# Substitutions in a nanobody against a bacterial response regulator receiver protein

Target, a bacterial response regulator receiver protein: MSEKQLILTVDTNHHNLKLLNKFLEKEGYQTISANSLEELDQILNQSLKIQLVLLDLTGFKSSIWERCEQIKNRQIPFLVISPRQNTVIQQASLAHGARSMLIKPLAIKQFLGLIKSFLKD

Starting nanobody, numbered sequentially along the chain: EVQLVESGGGLVQPGGSLRLSCTASGMDITDHVTGWYRQAPGNQRELAATINRLGDINYADSVKGRFTISRDKNTVYLQMNSLKPEDTAVYYCHLFVIYEGGRFSQYWGQGTQVTVSS

Backbone model:
Amino acid sequence: MSEKQLILTVDTNHHNLKLLNKFLEKEGYQTISANSLEELDQILNQSLKIQLVLLDLTGFKSSIWERCEQIKNRQIPFLVISPRQNTVIQQASLAHGARSMLIKPLAIKQFLGLIKSFLKD
Amino acid sequence: EVQLVESGGGLVQPGGSLRLSCTASGMDITDHVTGWYRQAPGNQRELAATINRLGDINYADSVKGRFTISRDKNTVYLQMNSLKPEDTAVYYCHLFVIYEGGRFSQYWGQGTQVTVSS
Repeated sequence: MSEKQLILTVDTNHHNLKLLNKFLEKEGYQTISANSLEELDQILNQSLKIQLVLLDLTGFKSSIWERCEQIKNRQIPFLVISPRQNTVIQQASLAHGARSMLIKPLAIKQFLGLIKSFLKD
Repeated sequence: EVQLVESGGGLVQPGGSLRLSCTASGMDITDHVTGWYRQAPGNQRELAATINRLGDINYADSVKGRFTISRDKNTVYLQMNSLKPEDTAVYYCHLFVIYEGGRFSQYWGQGTQVTVSS
């Protein structure tokens, strides 16, 4: 029996998490969410098979990059979501292991295609 | 409301064995992450053993080969063999639950004392 693939969603905005999680669950994924660094640390301390992280950096302090390094070191792919193109944030994201940066608003078809490309095994 | 009740702690001589049990009321624990943490006086609470919903097991290096975690529908067990004085700690049952919508909760037992002393 195949278990649903688990996606970690990270965003300080609770409303954004609610919408994203509802969308991902409708598409057949399981979600777990962090609204803060404390919640993120609680999740990362668990023996969970997280297959993808979707991270919105808005509202997090620079210590978020340390968590990005932890995610990279566990070989979990992650994507950064940003409200606008920002070359400095893009370069920092890639330097800390992000696979790509996505610009809001997210185009549904492109977003799903990218998610599936990282979750294909 | 989930309640975790531990049992099986006590005083044992070095080289001895104990079996800890933790019963979860109101929940099937096989769908979640569950396990055992321990805390010696003056130290931080640390992982001893976990089992996730896929059956993957993780042990701390200090207990590997001596401790065995197992579970059934509502109970998680820790068989502790070849006990050493450094295993002396309060052992806490832990349950990590993921709900629909991405929310999660953690539950802790009250702890059971394990003392390994000659």

All structures and binding effects described here are computed, not measured.

Design 1. Within the binder, Ser105Gly/Gln106Asn increases predicted affinity for the target. In CDR3, position 105 makes no steady contact as either residue, while the shorter amide of Asn106 keeps the hydrogen bond to target Gln42. Elsewhere, binder Asn52 adds a hydrogen bond to target Ser47, and binder Ile98 reaches target Gln30. The gain may reflect a small adjustment in how the loops sit, although the two substitutions cannot be separated. This design becomes the current lead.

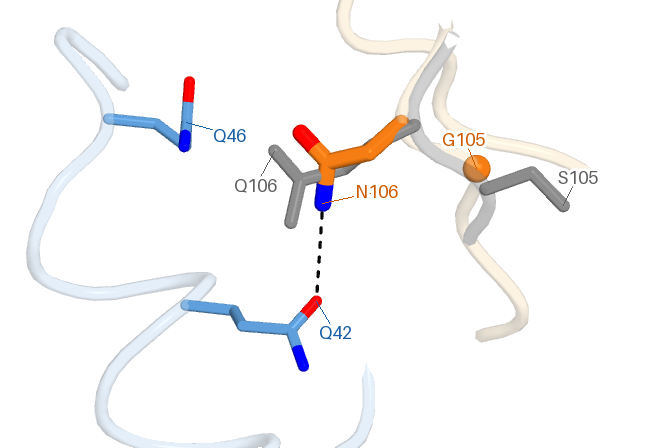
Ser105Gly/Gln106Asn near target Gln42 and Gln46, with old side chains in gray, new ones in orange and target residues in blue. Only one of the repeated predictions is pictured each time, with dashes for its possible hydrogen bonds; the discussion ignores those that don't recur across predictions.

Design 2. With Ile98Val/Glu100Arg, the modelled interaction is essentially undisturbed. Valine, one carbon smaller than isoleucine, still lies against target Gln30 and Ile32 but gives up Leu6 and Leu48. Position 100 only grazes target Glu25 with either charge, which may explain why the reversal brings no evident benefit. The current lead is retained.

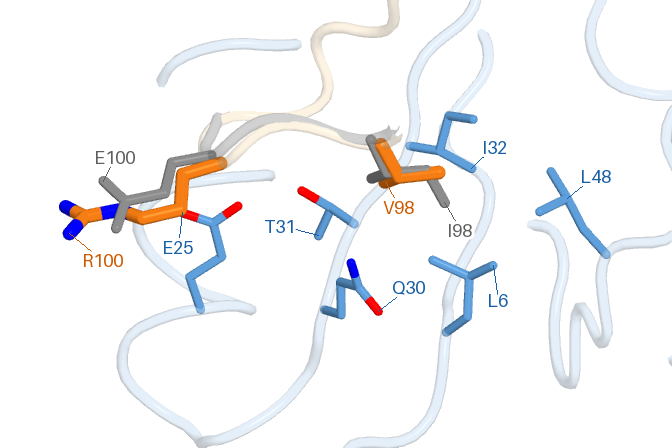
Ile98Val/Glu100Arg with target Leu6, Glu25, Gln30, Ile32 and Leu48.

Design 3. For Tyr99Thr/Asn106Ser, the predicted binding outlook is strongly negative. Position 99 only brushes target Thr31 before and after, but Ser106 loses the hydrogen bond to target Gln42, plausibly because it is too short. Binder Asn52 also loses a hydrogen bond and close contact with target Ser47, and binder Phe96 parts from target Ile43. Loss of the amide is one explanation, though Tyr99 could also support the shape of CDR3. Neither substitution is kept.

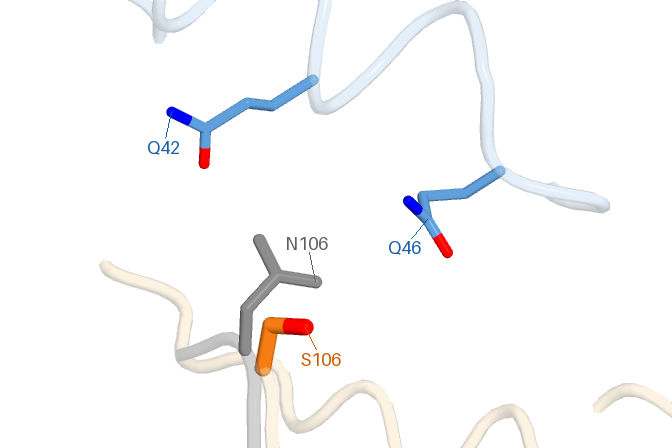
Asn106Ser beside target Gln42 and Gln46.

Design 4. If Val33Ile/Leu54Pro/Tyr99Phe/Phe104Gln is introduced, binding is expected to weaken greatly. The complex cannot be modelled reliably, so only the former contacts are informative. Binder Phe104 covers target Ile32, Glu39, Gln42 and Ile43 in the current lead, and a polar glutamine would replace that broad ring poorly. Proline could also distort CDR2 beside target Lys49. With four simultaneous substitutions the cause remains open, and all are discarded.

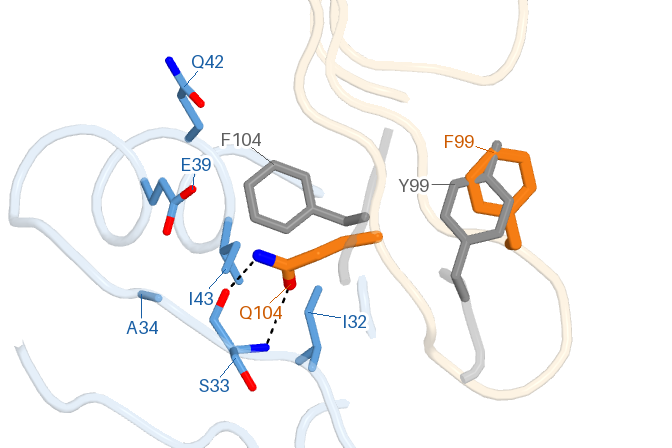
Phe104Gln and Tyr99Phe with target Ile32, Ser33, Glu39, Gln42 and Ile43.

Design 5. In the computational screen, Val33Ile/Gly101Asp is predicted to weaken binding sharply. The larger Ile33 in CDR1 touches target Ser47 as well as Leu48, while binder Asn52 loses its close contact with Ser47 and its hydrogen bond to that residue's backbone. Asp101 keeps the backbone hydrogen bond to target Asn21 but loses the one to Glu25, and binder Ile98 leaves target Gln30. Crowding at position 33 or a shifted CDR3 could be responsible. The current lead stands.

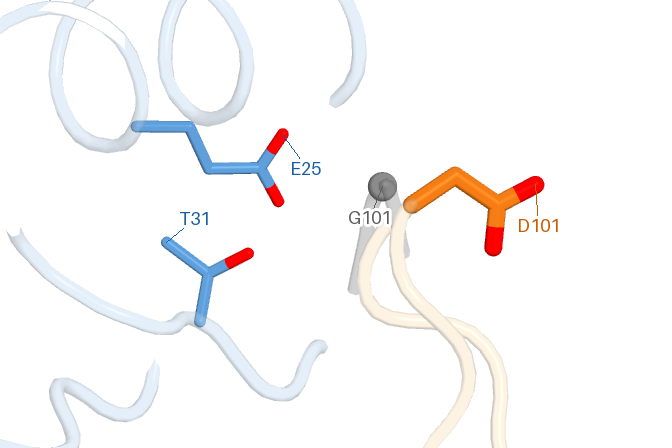
Gly101Asp near target Glu25 and Thr31.

Design 6. The Leu54Asp/Ile98Val/Glu100Arg/Gly101Glu combination raises the binder's predicted affinity. Asp54 in CDR2 rests against target Lys49 as leucine did, but now offers a complementary charge. Val98 gives up only target Leu6, Arg100 remains marginal, and Glu101 preserves the backbone hydrogen bonds to target Asn21 and Glu25. Since Ile98Val/Glu100Arg was neutral in design 2, the benefit probably comes from position 54 or 101. All four substitutions pass into the new lead.

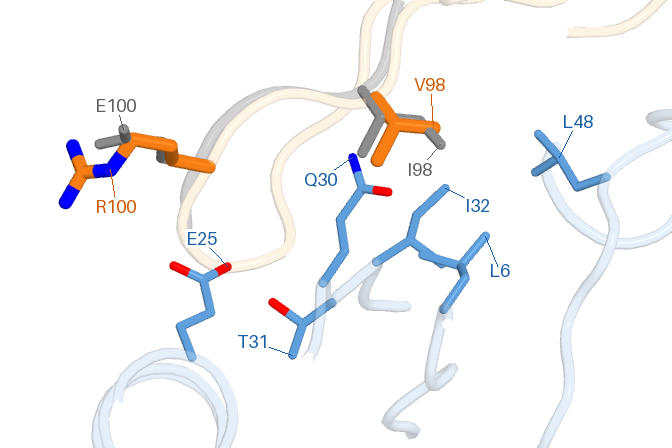
Ile98Val and Glu100Arg with target Leu6, Glu25, Gln30, Ile32 and Leu48.

Design 7. Under Arg100His/Gly102Gln, the computed interaction is severely undermined, and no dependable binding mode emerges. Arg100 has little contact to lose. Binder Gly102, however, hydrogen bonds through its backbone to target Thr31 and pairs with the backbone of target Ser33. Such a close approach to a strand may leave no room for a side chain, or may require backbone angles that favor glycine. The pair is dropped.

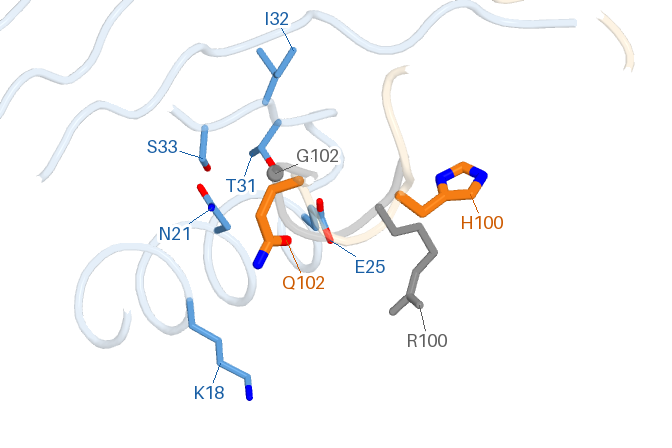
Arg100His/Gly102Gln near target Asn21, Glu25, Thr31, Ile32 and Ser33.

Design 8. For Val98Ile/Glu101Gly, the modelled binding outlook is neutral. Ile98 exchanges contact with target Gln30 for Leu6 while keeping Ile32 and Leu48. Gly101 makes the same backbone hydrogen bonds as glutamate, so that side chain appears dispensable. Reversing these two substitutions at no clear cost points to Asp54 as the likeliest source of the gain in design 6. The current lead keeps Val98 and Glu101.

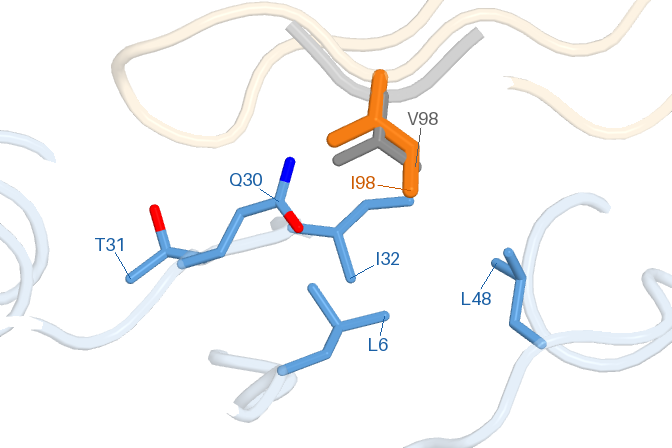
Val98Ile among target Leu6, Gln30, Ile32 and Leu48.

Design 9. If the binder receives Phe96Leu/Glu101Tyr, predicted binding falls steeply. Leu96 retains target Gln46 and Leu48 but no longer reaches Ile32 or Ile43. Tyr101 keeps its backbone hydrogen bonds and adds contact with target Asn21, Lys22 and Glu25. Meanwhile, binder Asn52 loses its hydrogen bonds to target Ser47, and binder Val98 loses target Leu48. The added surface at position 101 apparently cannot offset a less well filled hydrophobic patch, and may itself displace the loop. Neither substitution is carried forward.

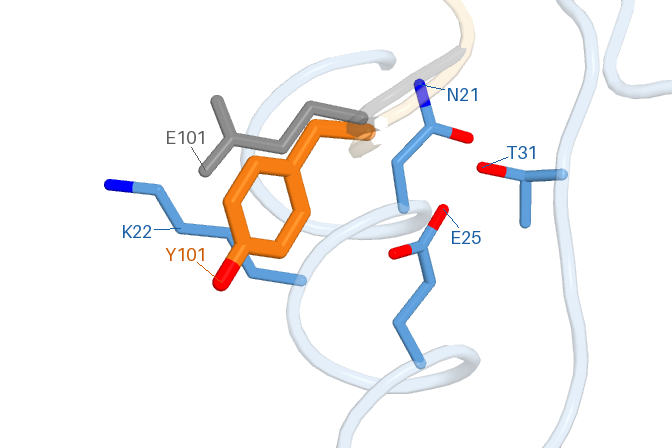
Glu101Tyr with target Asn21, Lys22, Glu25 and Thr31.

Design 10. Arg53Tyr/Gly102Gln is predicted to weaken binding greatly, with no trustworthy model of the complex. In the current lead, binder Arg53 forms a salt bridge with target Glu3 and hydrogen bonds to target Gln30 and the Lys4 backbone. Tyrosine lacks the charge and multiple donors needed to reproduce this network. Gly102Gln also recurs from design 7, so either substitution could account for the result. The lead is unchanged.

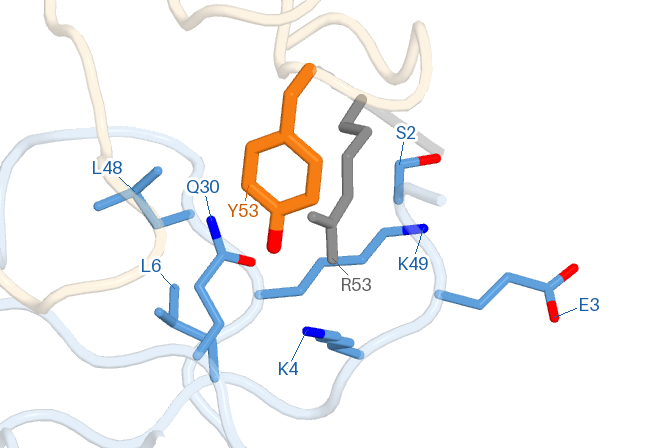
Arg53Tyr near target Glu3, Lys4, Gln30 and Leu48.

Design 11. Within the binder, Ile29Leu/Asp56Glu increases computed affinity. Position 29 in CDR1 has no steady target contact in either form. Asp56 in CDR2 also has none, but glutamate, longer by one methylene group, forms a salt bridge with target Lys49. Binder Arg53 gains contact with target Leu48, while binder Asn52 loses its hydrogen bond to the target Ser47 backbone. The new salt bridge is the most direct explanation, though an indirect contribution from Leu29 is possible. This design becomes the current lead.

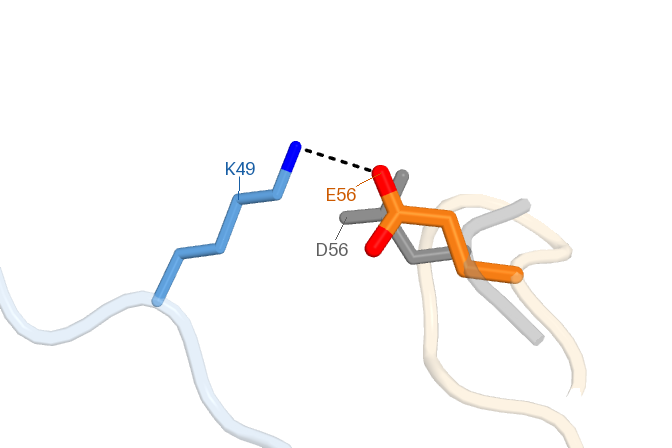
Asp56Glu beside target Lys49.

Design 12. Due to Asp54Phe/Val98Ile, the predicted interaction is undermined. In the current lead, binder Asp54 also forms a salt bridge with target Lys49. Phe54 lies against target Glu3 and Lys49 but cannot supply that charge pairing. Ile98 adds target Leu6, while binder Val33 and Arg53 both lose target Leu48. Because exchanges of isoleucine and valine at position 98 accompanied neutral outcomes earlier, Asp54Phe is the more probable cause. Both are set aside.

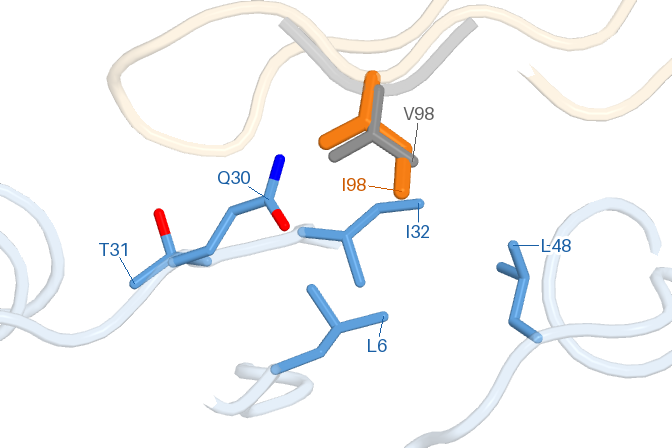
Val98Ile with target Leu6, Gln30, Thr31, Ile32 and Leu48.

Design 13. For Asp31Tyr/Asp54Glu/Glu56Ile/Gly102Lys, the computed binding outlook is very poor, and the binder cannot be placed with confidence. Binder Asp31 only skims target Met1 in the current lead, and Glu54 conserves a negative charge. Ile56, however, cannot form a salt bridge with target Lys49, and Lys102 puts a long side chain where glycine meets the target strand. These last two are plausible but unseparated causes. None of the four is adopted.

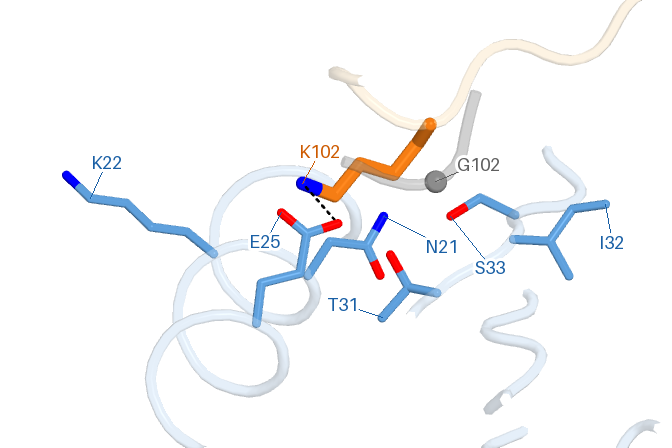
Gly102Lys near target Asn21, Glu25, Thr31, Ile32 and Ser33.

Design 14. If Arg100His/Gly102Lys is introduced, binding is predicted to become much weaker, again without a reliable bound structure. Arg100 makes only glancing contact with target Glu25, whereas Gly102 bonds to target Thr31 and Ser33. Every design carrying glutamine or lysine at position 102 has behaved this way, whatever its accompanying substitutions. This suggests a need for glycine, although the position is never changed alone. The current lead remains.

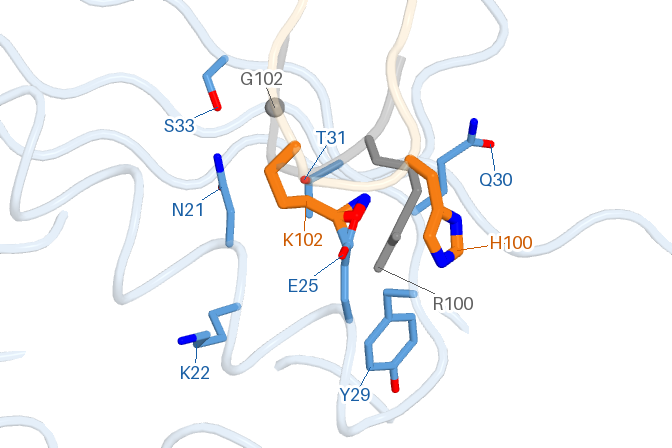
Arg100His/Gly102Lys with target Asn21, Glu25, Gln30, Thr31 and Ser33.

Design 15. In the screen, Arg53Ser/Asp54Leu is predicted to weaken binding substantially. The short Ser53 makes no steady contact, giving up the hydrogen bond to target Gln30 and the contact with target Leu48. Leu54 still touches target Lys49 but loses the salt bridge. Binder Asn52 regains its hydrogen bond to the target Ser47 backbone, which seems insufficient to replace two polar anchors in CDR2. The substitutions are not retained.

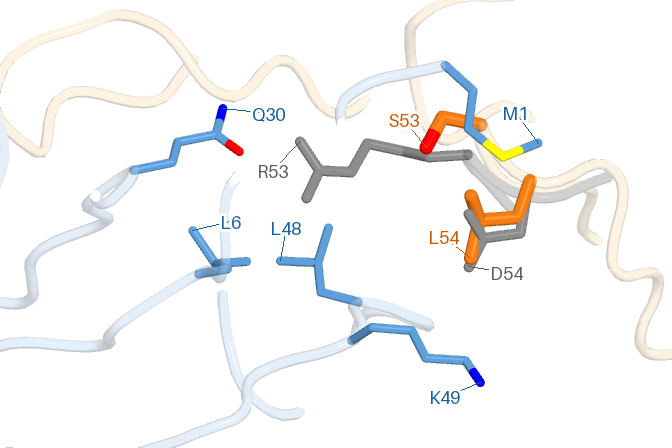
Arg53Ser/Asp54Leu near target Gln30, Leu48 and Lys49.

Design 16. The Val33Asp/Tyr99Leu pair greatly decreases the binder's predicted affinity. Val33 makes a hydrophobic contact with target Leu48, whereas Asp33 hardly reaches it, consistent with a carboxylate being poorly suited to a nonpolar neighbor. Position 99 stays at the fringe of target Gln30 and Thr31. Binder Asn52, Arg53 and Asp54 lose close contact with target Ser47, Leu48 and Lys49, respectively, suggesting that CDR2 loosens as well. A structural role for Tyr99 cannot be excluded, and neither substitution is kept.

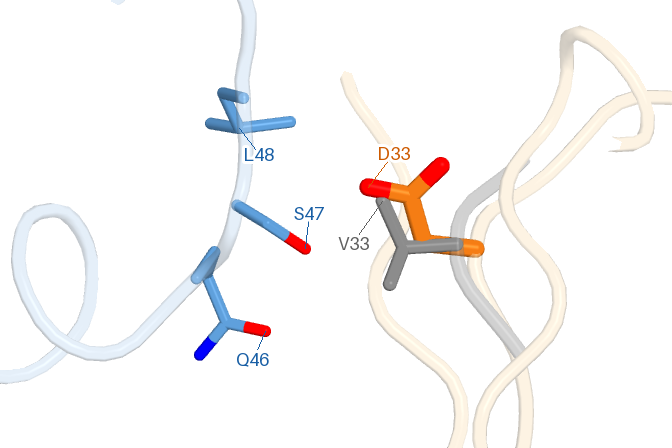
Val33Asp beside target Gln46, Ser47 and Leu48.

The best design overall is design 11, which carries Ile29Leu/Leu54Asp/Asp56Glu/Ile98Val/Glu100Arg/Gly101Glu/Ser105Gly/Gln106Asn. It is predicted to bind far better than the starting nanobody, and its interface is modelled with confidence.

Final sequence: EVQLVESGGGLVQPGGSLRLSCTASGMDLTDHVTGWYRQAPGNQRELAATINRDGEINYADSVKGRFTISRDKNTVYLQMNSLKPEDTAVYYCHLFVVYREGRFGNYWGQGTQVTVSS

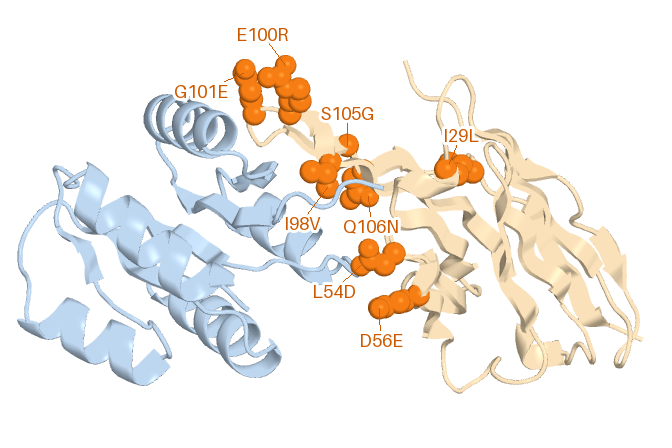
The final complex, with the target in pale blue, the binder in pale orange and side chains that differ from the start as orange spheres.

The predictions favor a binder that covers target Ile32, Ile43 and Leu48 with nonpolar side chains: phenylalanine at 96 and 104, valine at 33, and valine or isoleucine at 98. Around this patch, they favor acidic Asp54 and Glu56 facing target Lys49, a long Arg53 reaching target Gln30, Asn52 bonding to target Ser47, and an amide at 106, preferably asparagine alongside Gly105, for target Gln42. The CDR3 tip binds through its backbone, with Gly102 against target Thr31 and Ser33, and either glycine or glutamate at 101 against target Asn21 and Glu25. Charge at position 100 appears to matter little.

The predictions disfavor long side chains at 102, smaller or polar replacements for the two phenylalanines, added bulk or charge at 33, and loss of the charged CDR2 anchors. Designs replacing Tyr99 also fare poorly despite its slight contact. Because every design combines substitutions, these preferences for individual positions remain inferences.